Biochemist: The target is a cupin from Halogeometricum.

Target sequence: MSHTKANYRDGDEKADGMYFLREELAAEKLGLTVVEADPDWTGMEHDHADEDHEEVYYLVEGAATLHVDDESVDLEPGDAVRVSPDASRKLENGSEESRLVVAGAP

Starting minibinder: GKKRASFELGGLRLTSETDDAEEFERAFDEFVEELDKKIKSPKLRAKLRKQALNYKLQFLYLINNQ

Backbone model:
């Protein structure tokens, strides 16, 4: 087969609001994560410095803040932010529900 | 490779750099124990424990699937 289809809602929620599609899609070079963030949801602060793994955060709906190193980036629907592997990042939701997609490679 | 993450709850911070889930879980358990000692309000303690568990799951996924 030249394609694999999966709906993130049919997969296992690995952490609160987080749905990881890499395994279900059998993706070899890309990661894809959906975040359905309830009010006050926050992700942990982390980086990928040892893994050469860049990420792009894309806000589908709602409003959120992405903290990258010492800076804060407010997101509106349609905004995308690339984060280099060595940058520390932390996603913070506000008082409304939000939905984000995070893509990463390799 | 080792994964690096940190979080702060209730004025306490856990920073971890490891690829060993058991090592992380021991550090996490100690963190929760200290959190329980510091936070006396049952409602606030429950809220912070829920968030701590969410961070635990995020980090374990990072170790096992990244």
């Amino acid at each position: 087969m030249s394609h694999t289809k999966a709906n993130y809602r049919d997969g296992d929620e690995k952490a609160d609001g987080m749905y990881f599609l890499r395994e279900e899609l059998a993706a070899e070079k890309l990661g894809l994560t959906v975040v359905e963030a309830d009010p006050d949801w926050t992700g942990m602060e982390h980086d990928h410095a040892d893994e050469d793994h860049e990420e792009v955060y894309y806000l589908v709906e709602g409003a959120a803040t992405l903290h990258v190193d010492d800076e804060s980036v407010d997101l509106e629907p349609g905004d995308a932010v690339r984060v280099s592997p060595d940058a520390s990042r932390k996603l913070e939701n506000g008082s409304e529900e939000s939905r984000l997609v995070v893509a990463g490679a390799p | 490779g080792k994964k690096r993450a940190s979080f702060e709850l209730g004025g306490l911070r856990l920073t971890s750099e490891t690829d060993d889930a058991e090592e992380f879980e021991r550090a996490f358990d100690e963190f929760v124990e200290e959190l329980d000692k510091k936070i006396k309000s049952p409602k606030l303690r429950a809220k912070l424990r829920k968030q701590a568990l969410n961070y635990k799951l995020q980090f374990l996924y990072l170790i096992n699937n990244q």

Structural biologist: All structures and binding outcomes here are computed, not measured.

Biochemist: Binder R4, on the first strand, makes a salt bridge and a backbone hydrogen bond with target D47. What's the predicted verdict on R4->W?

Structural biologist: Favorable: much stronger predicted binding, making this the current lead. Tryptophan gives up both bonds but lies against target E45, H46, D47 and S88. Its broad ring probably buries enough surface to outweigh them.

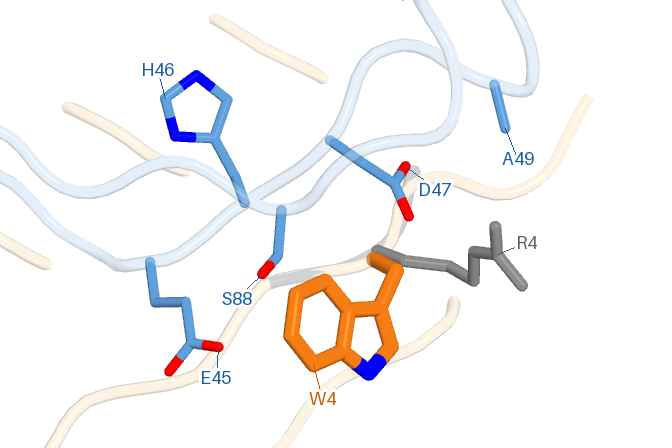
R4->W near target E45, H46, D47 and S88, with the old side chain gray, the new one orange and target residues blue. In every panel, a dashed line is a polar contact in that particular model; the text follows the consensus of the predictions, so the two can differ.

Biochemist: The backbone of binder G1 hydrogen-bonds to target D50. Does G1->Y strengthen predicted binding?

Structural biologist: No, it's predicted to get much weaker. Tyrosine touches D50, but the hydrogen bond disappears. Glycine's flexibility may be what lets this terminus make it.

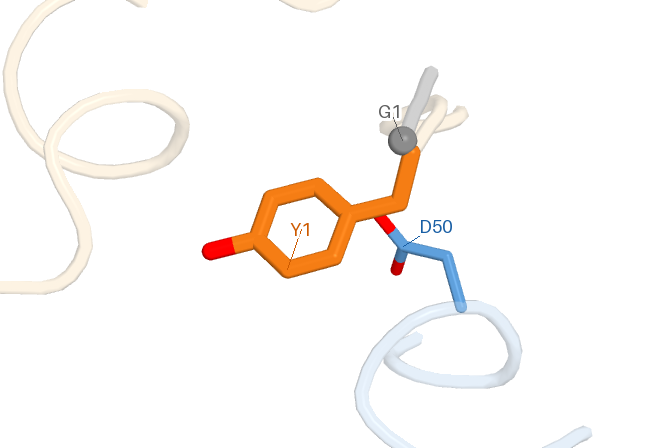
G1->Y beside target D50.

Biochemist: Binder N54, on the second helix, touches target D16 and hydrogen-bonds to its backbone. Does N54->F cost us anything?

Structural biologist: Yes, modelled binding drops. The ring reaches target A15, D16, M18 and W41 but cannot make that hydrogen bond, which apparently matters more than the added contact.

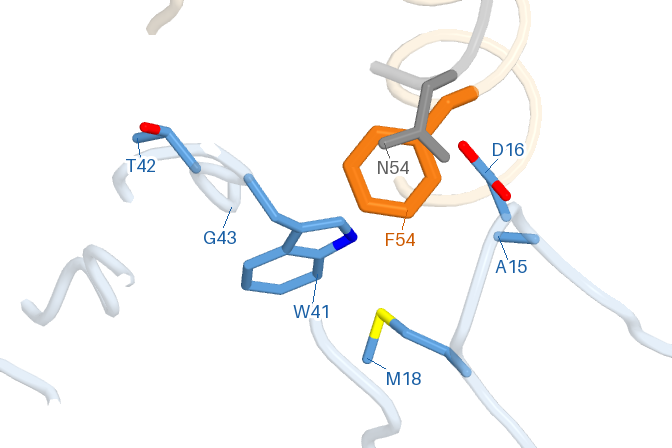
N54->F near target A15, D16, M18 and W41.

Biochemist: Binder W4 covers target E45, H46, D47 and S88. Would W4->S strengthen the modelled grip?

Structural biologist: No, the predicted grip is far weaker. This mutant has no reliable placement on the target, which supports the idea that the large ring is an anchor.

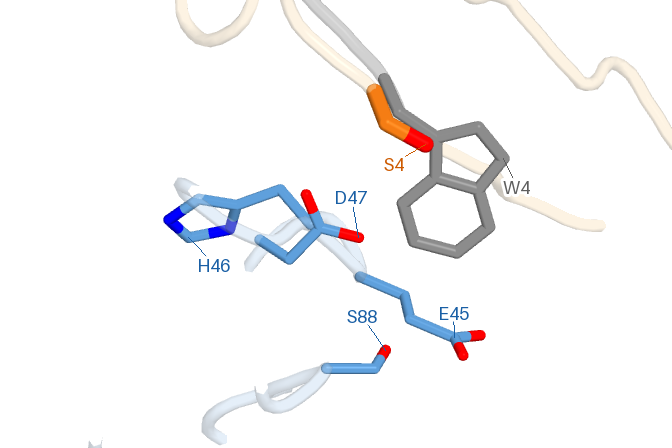
W4->S with target E45, H46, D47 and S88.

Biochemist: Back to binder G1 and its backbone bond to target D50. What's the verdict on G1->K?

Structural biologist: Unfavorable: weaker computed binding. Lysine meets D50 without forming a salt bridge, and the hydrogen bond is lost again. Even a complementary charge seems a poor trade for glycine's freedom.

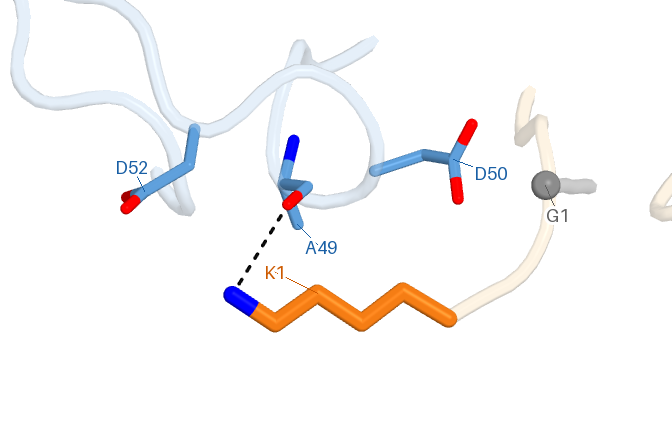
G1->K near target A49, D50 and D52, with the old binder overlaid on the new pose.

Biochemist: Binder Q66, at the other terminus, rests against target E51. Does Q66->E strengthen predicted binding?

Structural biologist: No, predicted binding stays about the same, so we keep glutamine. Glutamate sits near the negative charge of target D50, but a mobile chain end may soften the repulsion.

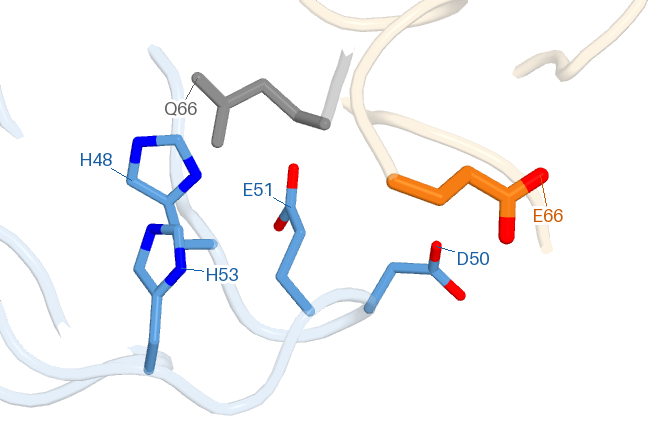
Q66->E near target H48, D50, E51 and H53.

Biochemist: Binder N54 has that bond to the backbone of target D16. Does N54->K cost us anything?

Structural biologist: Yes, some predicted binding is lost. Lysine touches D16 with neither the hydrogen bond nor a salt bridge, again suggesting that asparagine's short amide fits best.

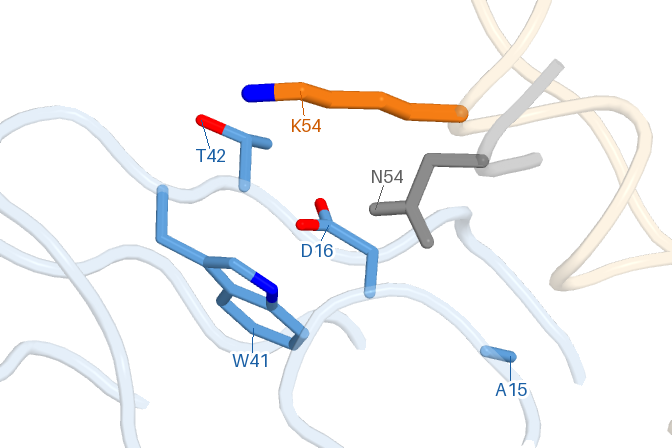
N54->K near target A15, D16, W41 and T42.

Biochemist: Binder A5, on the first strand, sits against target M44. Would A5->L tighten the modelled grip?

Structural biologist: No, it's expected to loosen greatly. No dependable bound arrangement emerges, so I can only infer that leucine is too bulky here.

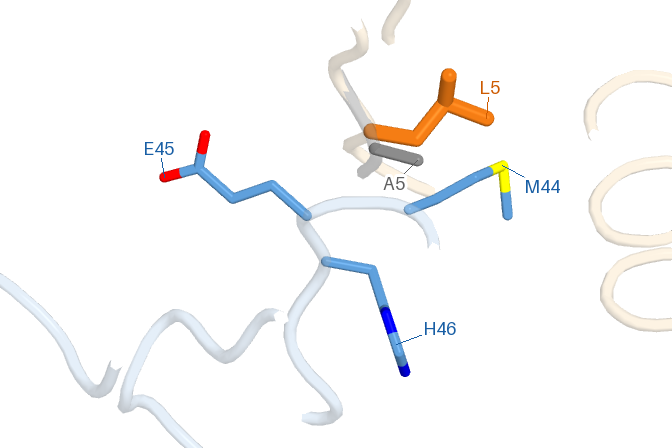
A5->L with target M44, E45 and H46.

Biochemist: Binder L62, on the second helix, contacts target M44 and H46. What's the verdict on L62->Q?

Structural biologist: Unfavorable: weaker predicted binding. Glutamine touches the same residues, so the contacts alone don't explain it. A polar amide may suit the greasy methionine less well.

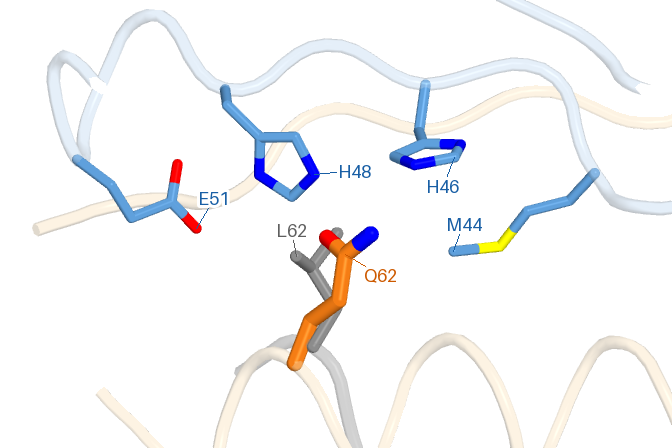
L62->Q near target M44 and H46.

Biochemist: On that helix, binder Q58 touches target M18 and M44 and hydrogen-bonds to the M44 backbone. Does Q58->W strengthen predicted binding?

Structural biologist: Yes, predicted binding improves, and the current lead becomes R4->W + Q58->W. The hydrogen bond goes, but the ring spreads across target M18, W41, G43, M44 and H46. That largely nonpolar patch probably rewards broad aromatic packing.

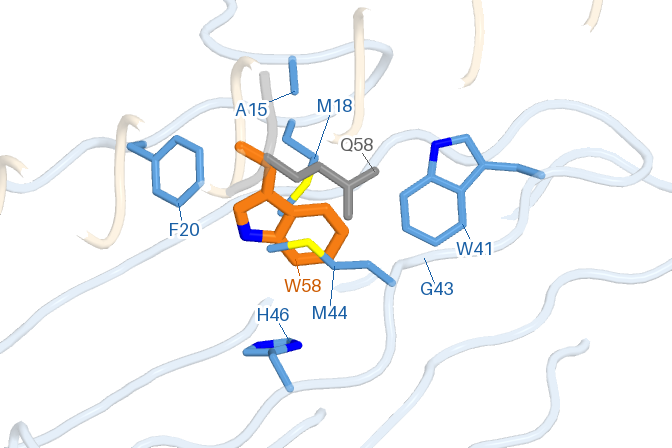
Q58->W among target M18, W41, G43, M44 and H46.

Biochemist: Binder E8, on the first strand, has no persistent contact with the target. Does E8->D cost us anything?

Structural biologist: No cost; computed binding holds. Aspartate doesn't engage the target either, which likely explains it. The current lead keeps E8.

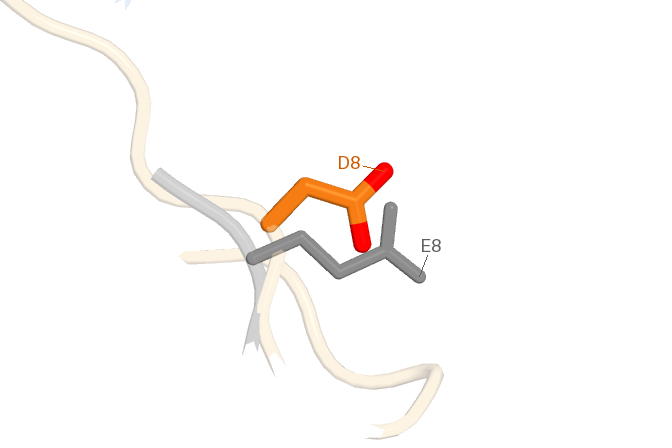
E8->D, with no target residue close enough to show.

Biochemist: Binder K3, also on that strand, lies against target D50 and E51 and forms salt bridges with both. Would K3->Y strengthen the modelled grip?

Structural biologist: No, the predicted grip weakens sharply. Tyrosine touches E51, but both salt bridges vanish. This acidic loop appears to want a positive partner.

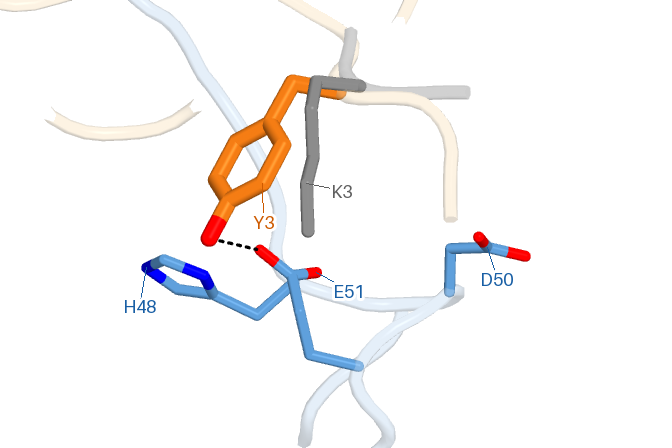
K3->Y near target H48, D50 and E51.

Biochemist: With W58 in place, binder A5 touches target M44 and H46. What's the verdict on A5->L in this setting?

Structural biologist: Unfavorable again: far weaker predicted binding. Leucine keeps only M44, while binder W4 loses target D47 and binder L62 loses M44. The extra bulk probably disturbs the surrounding fit.

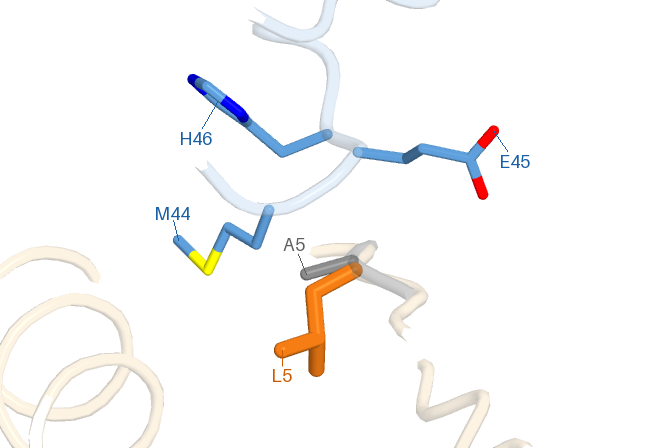
A5->L near target M44, E45 and H46.

Biochemist: Next door, binder S6 pairs backbone to backbone with target E45. Does S6->A strengthen predicted binding?

Structural biologist: Yes, it's predicted to bind more strongly, so this substitution joins the current lead. Alanine keeps the backbone bond and settles against E45, while binder R13 gains a salt bridge to it. Removing the hydroxyl may let E45 sit more comfortably.

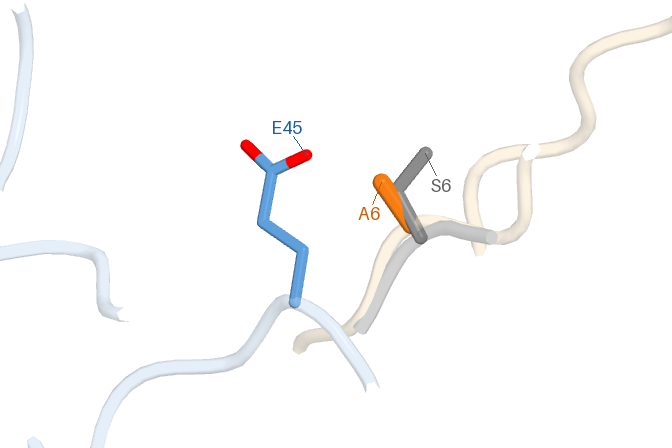
S6->A beside target E45.

Biochemist: Binder N54 now touches target A15 as well as D16, and still bonds to the D16 backbone. Does N54->V cost us anything?

Structural biologist: Yes, modelled binding falls. Valine merely touches D16. Aromatic, charged and branched replacements all lose the same hydrogen bond, making that the likely common cause.

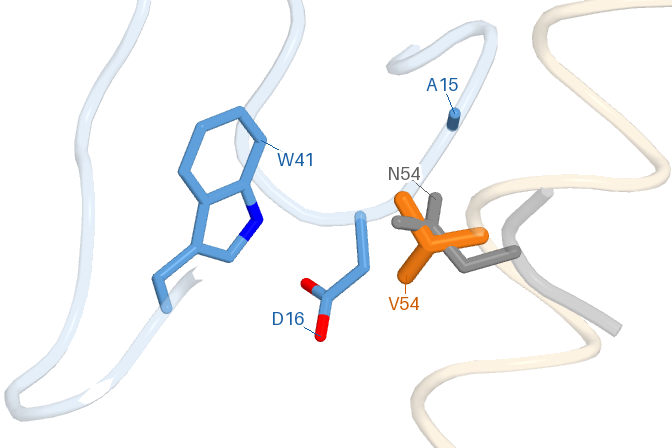
N54->V near target A15, D16 and W41.

Biochemist: Binder Y61, on the second helix, leans on target K14 and F20. Would Y61->F strengthen the modelled grip?

Structural biologist: No, predicted binding stays roughly where it was, and tyrosine remains. Phenylalanine keeps both contacts, suggesting that the hydroxyl adds little.

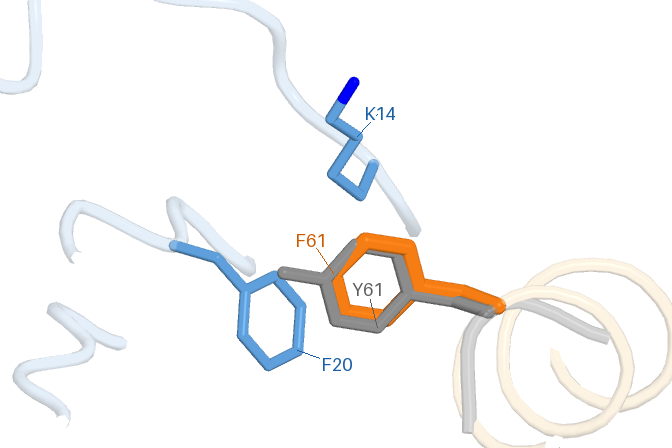
Y61->F beside target K14 and F20.

Biochemist: Binder K3 still rests on target D50 and E51, with a salt bridge to each. What's the verdict on K3->R?

Structural biologist: Unfavorable: weaker predicted binding, though less severely than with tyrosine. Arginine preserves both bridges but loses the close packing against D50. Shape seems to matter alongside charge.

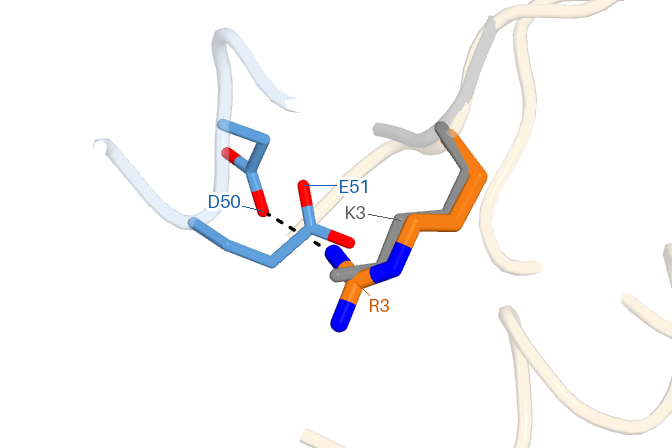
K3->R beside target D50 and E51.

Biochemist: Which design comes out best overall?

Structural biologist: R4->W + S6->A + Q58->W, with a confidently modelled interface and far better predicted binding than the start.

Its sequence: GKKWAAFELGGLRLTSETDDAEEFERAFDEFVEELDKKIKSPKLRAKLRKQALNYKLWFLYLINNQ

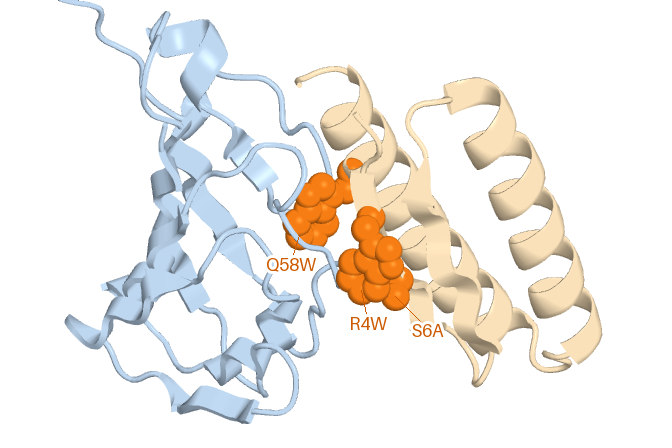
The final complex, with the target pale blue, the binder pale orange and the side chains from R4->W + S6->A + Q58->W as orange spheres.

Biochemist: So what does this target want from a binder?

Structural biologist: The predictions favor a strand and a helix gathered around the target loop running from W41 to E51. They favor large aromatics at binder position 4, over target E45 to D47 and S88, and at position 58, against target M18, W41 and M44. Binder F7, Y55 and F59 also surround M44, although no substitution tests them. Small alanines suit binder positions 5 and 6, leucine does better than glutamine at 62, and either tyrosine or phenylalanine serves at 61.

Among polar contacts, the predictions favor binder K3 against target D50 and E51, binder N54 bonded to the target's D16 backbone, and binder G1 with its backbone bond to D50. They argue against bulk at binder positions 1 and 5, a small side chain at 4, and replacing K3 or N54, even when the newcomer keeps the charge or touches more of the target.